Mutating an antibody Fv against a KTSC domain-containing protein

The starting design is an antibody Fv whose heavy chain (HC) and light chain (LC) sit against a mostly helical face of the target, a KTSC domain-containing protein from Eubacteriales. All structures and outcomes here reflect what a prediction model makes of the interface, not laboratory measurements.

Target sequence: MEDINKKFFVQDIPCTIQLQVHQWKVVFSYNGEVVCLKICREGALPEYYVRTAAEWMVEEYLEDRRFEELCQSMS

Starting design: VH: QVQLQQSGPEVVKPGASVKMSCKASGYTFTNEYMHWVRQKPGQGLDWIGYINPENGYADYDEKFKGKATLTSDTSTSTAYMELSSLRSEDTAVYYCARWPTGRRSTLALAYWGQGTLVTVSS VL: DIVMTQSPDSLAVSLGERVTMNCKSSQSLYSKIFKKNLLAWYQQKPGQSPKLLIYWASTRASGVPDRFSGSGSGTDFTLTISSVQAEDVAVYYCQQGLGYFTFGGGTKLEIK

The predicted pose of the binder on its target:
Amino acid sequence: MEDINKKFFVQDIPCTIQLQVHQWKVVFSYNGEVVCLKICREGALPEYYVRTAAEWMVEEYLEDRRFEELCQSMS
Amino acid sequence: QVQLQQSGPEVVKPGASVKMSCKASGYTFTNEYMHWVRQKPGQGLDWIGYINPENGYADYDEKFKGKATLTSDTSTSTAYMELSSLRSEDTAVYYCARWPTGRRSTLALAYWGQGTLVTVSS
Amino acid sequence: DIVMTQSPDSLAVSLGERVTMNCKSSQSLYSKIFKKNLLAWYQQKPGQSPKLLIYWASTRASGVPDRFSGSGSGTDFTLTISSVQAEDVAVYYCQQGLGYFTFGGGTKLEIK
């Protein structure tokens, strides 16, 4: 297992990529909870693709959660 | 404004090495991968490899392993490529290029340097 | 490696004509993560660096004229110039972003 030295930030949130045989995943904390987003491995993927995909997925997660929070505050 | 300013042209003899530079400005250098692309005279674009300036990790297309070495200097926001054991068929223009991060990440090279011409002449 | 094949190798057209050129990949370029086909088109005018025209198969990059459009999905992609202008003389390259980057061989556009 190639353990993660692939740390990065999305909107100042520290994120970590973990590479595994059949998948890789992004791990970070949001509102005190650990979030784990999984990505199915499709062959040999370059690090820049994995990092870009991870950033994209975290941004999408944050956008969705902030929309949900806005909807709750309106009810 | 993102700018990628590459070093000037090089004329070298076969067997020599050359090290060229790509100075970045207008963004946080360590946040973004730097890619390198070769274009031989009259030919198409060949992807060489990339470097992650944050940690120095680099990887290469198979045909450039052992030929190209990618490094960077975060204190000067400069990426470097060294080509070793040059032969006449290594004569080409060499580009650095990148894309932005986040929701604007397209996996498409939006910003290109002006290119460095390397001429290998016996 | 994902092989990118462009056709034709070159073409010559009159000013104002509609031009199409093709790019085929050896495997699907659709990404379930991005929900996009990771195919880009570049224009390289003589003596210049390549310029990004289209990304995600069909999205025009900033500042690219409306006459440029991209279409297709999966393995088959097309760049169209609706009304060719003199400044469009260039070589056009496609590039896949799903794996280690690879480019097509290019299509050279000339004016008759």
């Amino acid at each position: 297992m190639e353990d993660i030295n692939k740390k990065f930030f999305v909107q100042d949130i520290p994120c970590t990529i973990q590479l595994q045989v059949h998948q890789w995943k992004v791990v970070f904390s949001y509102n005190g909870e650990v979030v784990c987003l999984k990505i199915c491995r499709e062959g040999a993927l370059p690090e820049y693709y994995v990092r870009t995909a991870a950033e994209w997925m975290v941004e999408e997660y944050l956008e969705d959660r902030r929309f949900e929070e806005l909807c709750q505050s309106m009810s | 404004q993102v700018q990628l300013q590459q070093s000037g042209p090089e004329v070298v003899k076969p067997g020599a090495s050359v090290k060229m530079s790509c100075k970045a400005s207008g963004y946080t250098f360590t946040n973004e991968y730097m890619h390198w692309v070769r274009q031989k005279p009259g030919q198409g674009l060949d992807w060489i490899g990339y470097i992650n300036p944050e940690n120095g990790y680099a990887d290469y297309d198979e045909k450039f392993k052992g030929k190209a070495t990618l490094t960077s200097d975060t204190s000067t926001s400069t990426a470097y490529m060294e080509l070793s054991s040059l032969r006449s068929e290594d004569t080409a223009v060499y580009y650095c290029a990148r894309w932005p991060t986040g929701r604007r990440s397209t996996l498409a090279l939006a910003y290109w340097g002006q290119g460095t011409l390397v001429t290998v002449s016996s | 490696d994902i092989v990118m094949t462009q056709s034709p190798d070159s073409l010559a057209v009159s000013l104002g004509e509609r031009v199409t050129m093709n790019c085929k990949s050896s495997q699907s370029l659709y990404s379930k993560i991005f929900k996009k086909n990771l195919l880009a088109w570049y224009q390289q005018k003589p003596g210049q660096s390549p310029k990004l025209l289209i990304y995600w198969a069909s999205t025009r990059a900033s500042g690219v004229p409306d006459r440029f459009s991209g279409s297709g999905s999966g393995t088959d992609f097309t760049l169209t110039i609706s009304s060719v202008q003199a400044e469009d003389v260039a070589v056009y390259y496609c590039q896949q972003g799903l794996g280690y980057f690879t480019f097509g061989g290019g299509t050279k556009l000339e004016i008759k």

Numbering runs sequentially along each chain rather than by an antibody scheme. Binder residues carry HC or LC, and residues without a prefix belong to the target.

Target Y48 is surrounded by HC Y33, HC H35, HC W47, HC Y50, HC W99, HC L107 and LC F101. CDR-L1 covers the neighboring surface around Y49, A53 and W56, while CDR-H2 meets E47 and R51, and CDR-H3 reaches E59 and E63. Each design is compared with the parent, the best design so far.

The first design is LC F34I, in CDR-L1, where the phenylalanine rests against Y49, T52, A53 and W56. The mutation is predicted to be tolerated, and the parent stays. Isoleucine touches the same residues, which suggests that this largely nonpolar patch accepts a hydrophobic side chain without needing an aromatic ring.

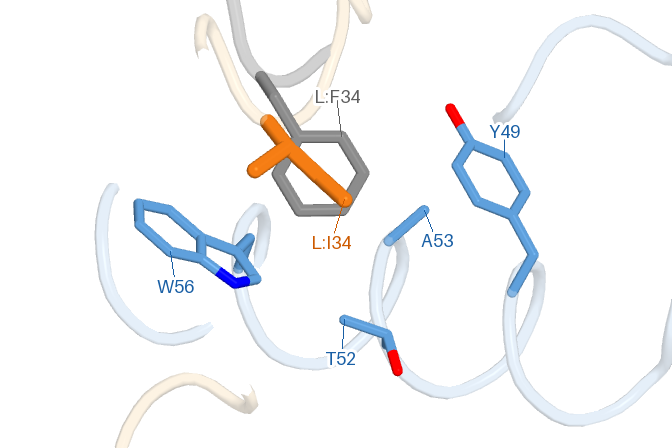
LC F34I beside target Y49, T52, A53 and W56, with the old side chain in gray, the new one in orange and target residues in blue. Here and below, any dashes link polar atoms that lie close in one sampled model; the description keeps to bonds found in a majority of the models.

LC L98M replaces a CDR-L3 leucine that leans on Y49. Predicted binding is essentially unchanged, so leucine is kept. Methionine only grazes L45 and Y49, while HC Y33 gains a hydrogen bond to E47. Either the leucine contact contributes little or small gains elsewhere make up for it.

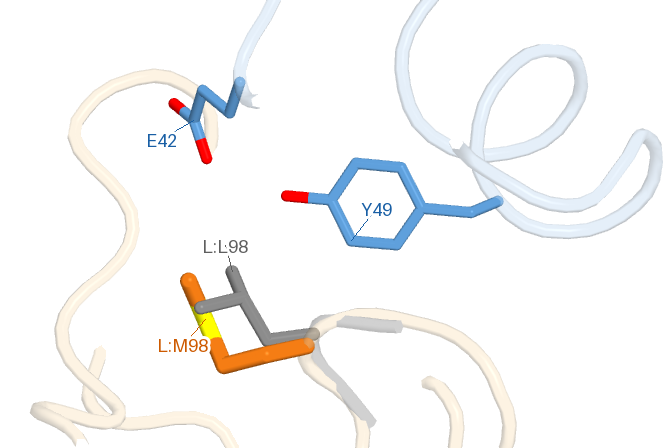
LC L98M with target E42 and Y49.

Back in CDR-L1, LC I33L alters an isoleucine nestled against I39, A53 and M57. This design is predicted to impair binding and is set aside. Leucine keeps I39 but loses A53 and M57. The two side chains are isomers, so shape is the likely reason: moving the branch one carbon outward seems to spoil the fit against the helix.

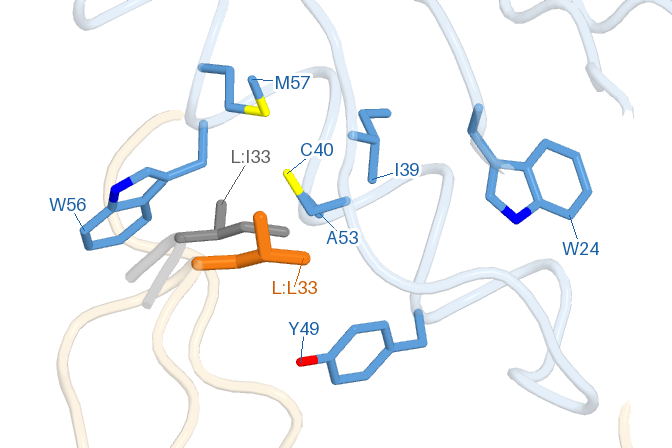
LC I33L with target W24, I39, C40, Y49, A53, W56 and M57.

In the same loop, LC S31D changes a serine that hydrogen-bonds to Y49. The mutation is predicted to stabilize the complex, and this design becomes the parent. Aspartate keeps the hydrogen bond, lies against Y49 and forms a salt bridge with R41. LC L98 also engages R41 now, and HC Y33 hydrogen-bonds to E47, although HC E54 loses its salt bridge with R51. The gain probably comes from pairing with a positive target residue while preserving what serine already did.

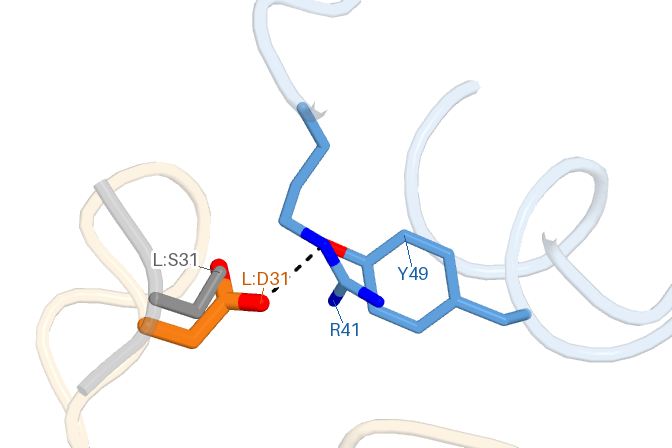
LC S31D with target R41 and Y49.

HC S105D falls in CDR-H3, on a serine that only brushes T52 and E55. It is predicted to leave stability about where it was, and is not carried forward. Aspartate settles against W56 without forming a salt bridge. HC R104 picks up T52 but approaches the like-charged R51, and HC L107 lets go of T52. The loop appears to trade contacts for no net benefit.

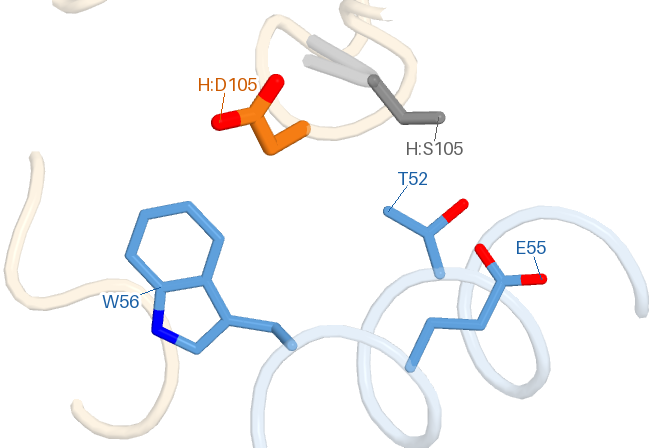
HC S105D with target T52, E55 and W56.

HC W99L shrinks a CDR-H3 tryptophan that borders Y48. The smaller residue is predicted to be tolerated, though it does not displace the parent. Leucine still touches Y48, and the loop backbone gains hydrogen bonds to T52 and E55 as a few side-chain contacts elsewhere lapse. With so many neighbors around Y48, the full bulk of tryptophan may be unnecessary.

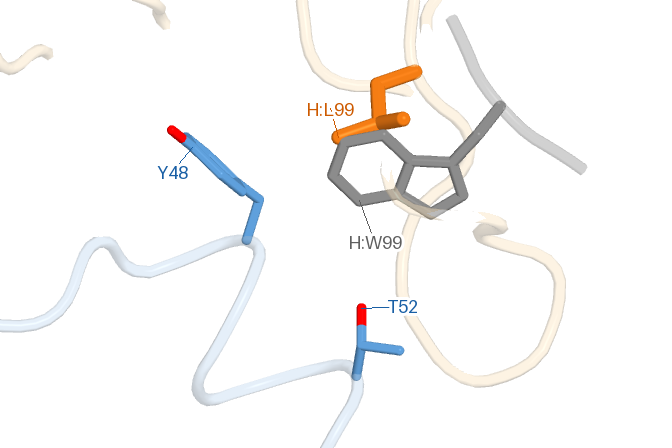
HC W99L with target Y48 and T52.

LC F34D returns to the phenylalanine lying across Y49, T52, A53 and W56. It is predicted to be severely damaging and is discarded. The model can no longer place the binder reliably, so there are no new contacts to read. Since isoleucine serves here, losing the ring is unlikely to be the cause. More plausibly, aspartate removes the hydrophobic cover and puts a charge where it would have to shed water without a compensating partner.

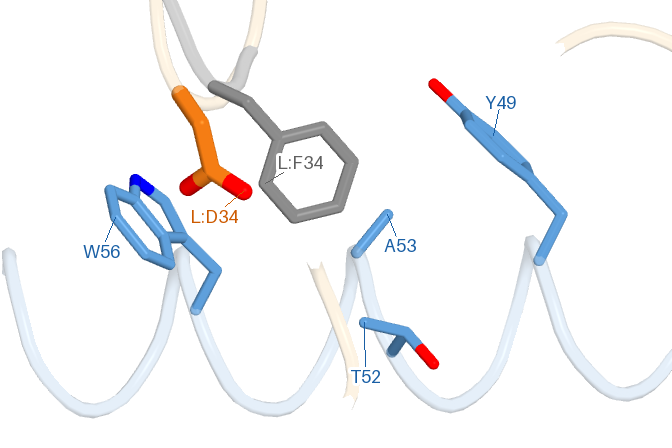
LC F34D, laid onto the parent's pose, with target Y49, T52, A53 and W56.

LC G99L adds a side chain to a CDR-L3 glycine whose backbone hydrogen-bonds to Y48. The prediction is neutral for binding, and glycine stays. Leucine reaches P46, but the backbone bond goes, along with the contacts of HC H35 and HC W47 with Y48. HC Y50 gains hydrogen bonds to E47 and the Y48 backbone, and HC E54 pairs with R51 again, which may offset those losses.

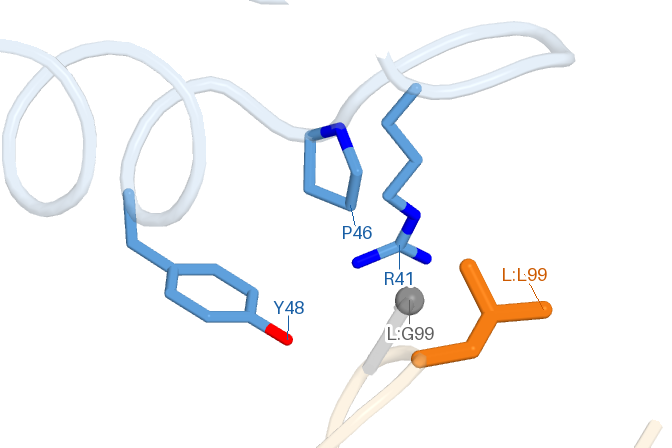
LC G99L with target R41, P46 and Y48.

In CDR-H2, HC N52Q lengthens an asparagine that hydrogen-bonds to E47 in the parent. The complex is predicted to be about as stable as before, and the parent stands. Glutamine gives up that bond and merely skims R51, while LC K35 loses its salt bridge with E60. Neither interaction seems decisive, perhaps because water competes well for such polar groups.

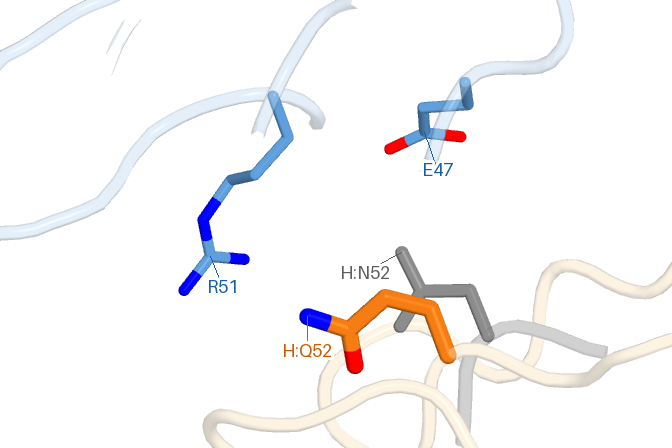
HC N52Q with target E47 and R51.

Further along that loop, HC N55D changes an asparagine that makes no consistent contact with the target. This mutation is predicted to improve binding, so it joins LC S31D in the new parent. Aspartate forms a salt bridge with K6, on a target strand, and HC T101 comes to rest against E55. Asparagine and aspartate are nearly the same shape, so the added charge is the likely source of the gain.

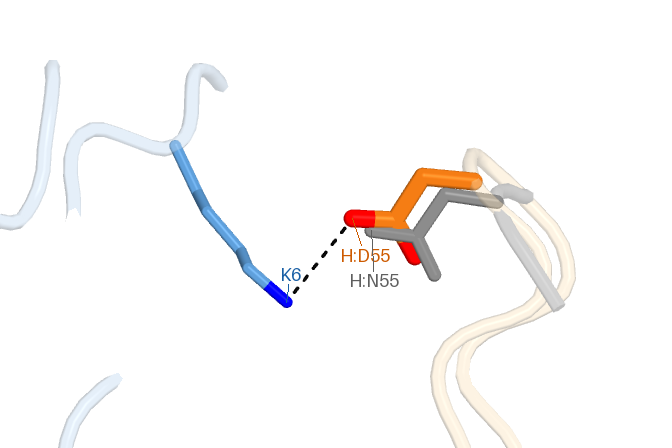
HC N55D with target K6.

LC F101M replaces a CDR-L3 phenylalanine that lies against Y48 and hydrogen-bonds to it through the backbone. Methionine is predicted to be tolerated but offers no advantage, and is not kept. It preserves both interactions, while LC Y100 gains L45 and CDR-H3 loses some contact with E55 and Y48. A flexible nonpolar side chain can apparently stand in for the ring.

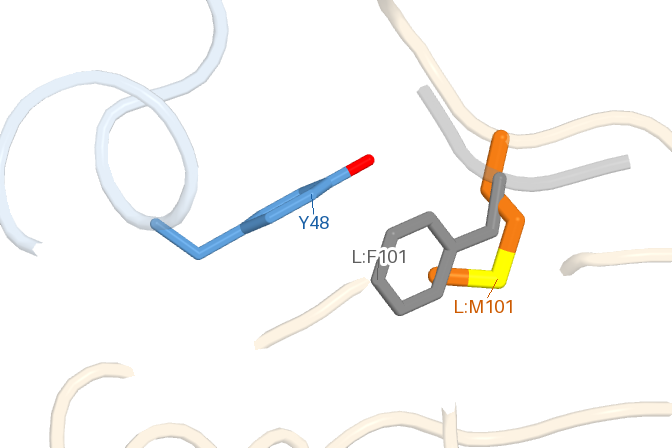
LC F101M with target Y48.

HC G102P acts on a CDR-H3 glycine whose backbone hydrogen-bonds to E55 in the parent. No real change in binding is predicted, and the parent remains. Proline, which restricts the backbone and has no amide hydrogen to donate, makes no lasting target contact. HC R104 forms a salt bridge with E55 instead, though it also nears R51. The loop seems able to engage this surface in more than one way.

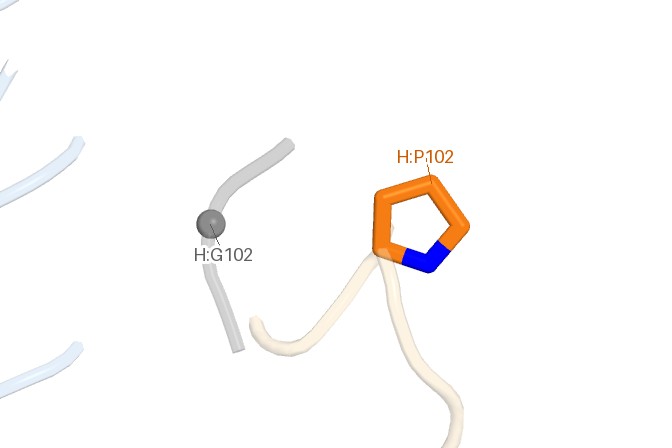
HC G102P, with the old binder laid onto the new pose and no target residue near enough to draw.

Next door, HC T101P replaces the threonine resting against E55. This design is predicted neither to stabilize nor to destabilize the complex, so threonine is retained. Proline does not engage the target, and HC G102 and HC S105 lose their hydrogen bonds to E55. HC R104 now lies along W56 and E59 and pairs with E63, probably compensating.

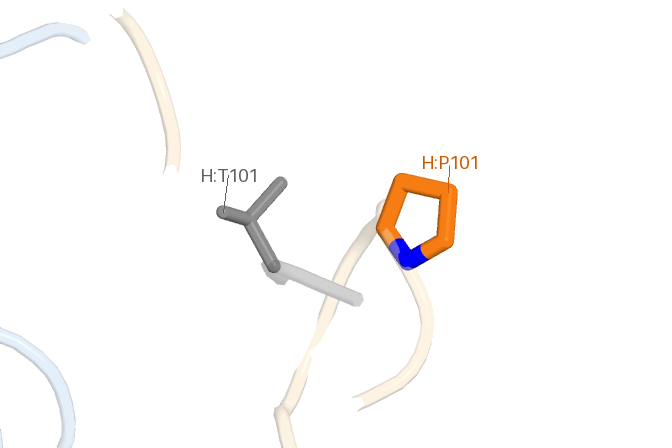
HC T101P, with the old binder laid onto the new pose and no target residue within drawing range.

HC N31D, in CDR-H1, changes an asparagine whose backbone hydrogen-bonds to R51. Binding is predicted to stay level, and the mutation is left behind. Aspartate makes only glancing contact with R51, and the backbone bond is lost. An acid near an arginine need not form a salt bridge, and the geometry here presumably does not favor one.

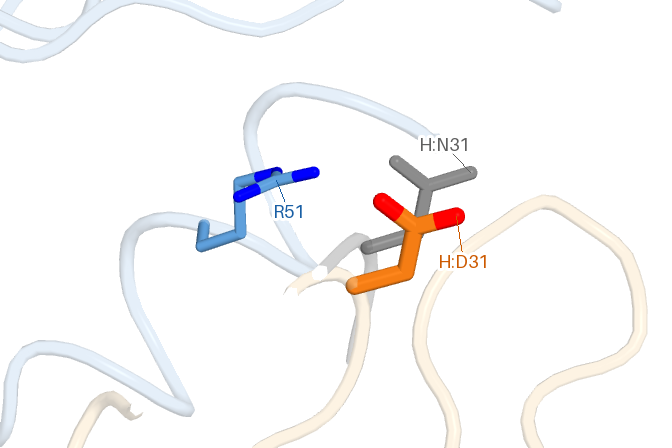
HC N31D with target R51.

HC R103I replaces a CDR-H3 arginine that lies along E59 and forms a salt bridge with E63. The swap is predicted to be tolerated, with no change of parent. Isoleucine has no persistent target contact, nearby contacts with E55 lapse, and HC D55 moves close to the like-charged E47. Small gains at L45 and P46 do not obviously explain why these losses cost so little.

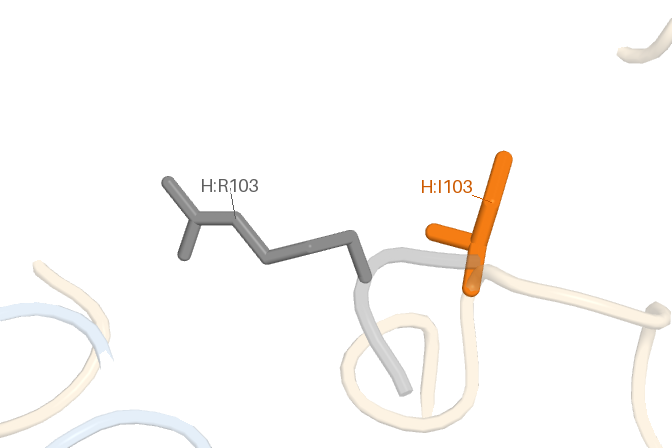
HC R103I, with the old binder laid onto the new pose and no target residue close enough to show.

The best design overall carries LC S31D/HC N55D. It is predicted to improve binding over the starting design, and its interface is modelled with moderate confidence.

Final design: VH: QVQLQQSGPEVVKPGASVKMSCKASGYTFTNEYMHWVRQKPGQGLDWIGYINPEDGYADYDEKFKGKATLTSDTSTSTAYMELSSLRSEDTAVYYCARWPTGRRSTLALAYWGQGTLVTVSS VL: DIVMTQSPDSLAVSLGERVTMNCKSSQSLYDKIFKKNLLAWYQQKPGQSPKLLIYWASTRASGVPDRFSGSGSGTDFTLTISSVQAEDVAVYYCQQGLGYFTFGGGTKLEIK

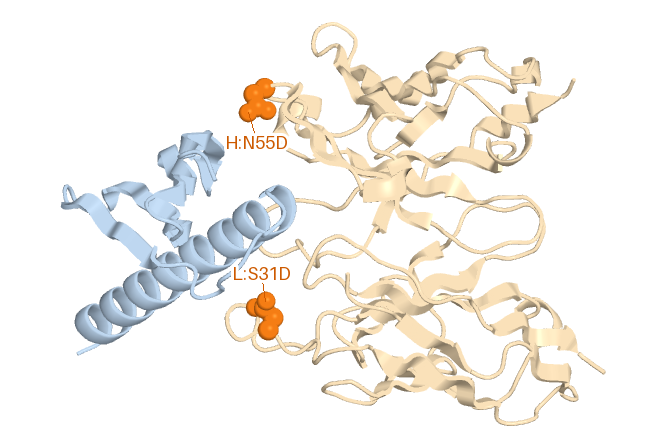
The whole final complex, with the target in pale blue, the binder in pale orange and the side chains of LC S31D/HC N55D as orange spheres.

The predictions favor a binder that covers the target's nonpolar helical face and pairs with the positive charges around it. CDR-L1 is the most sensitive region tested. LC 34 needs a hydrophobic side chain, phenylalanine or isoleucine, over Y49, T52, A53 and W56, and LC 33 prefers isoleucine against I39, A53 and M57. Y48 stays enclosed by mostly aromatic and nonpolar residues, with room for leucine at HC 99 or methionine at LC 101.

The predicted gains come from aspartate at LC 31, facing R41 and Y49, and at HC 55, facing K6. Acids that form no salt bridge, at HC 31 and HC 105, add nothing, and the middle of CDR-H3 accepts varied mutations without improving. The changes to avoid are leucine at LC 33 and, above all, a negative charge at LC 34.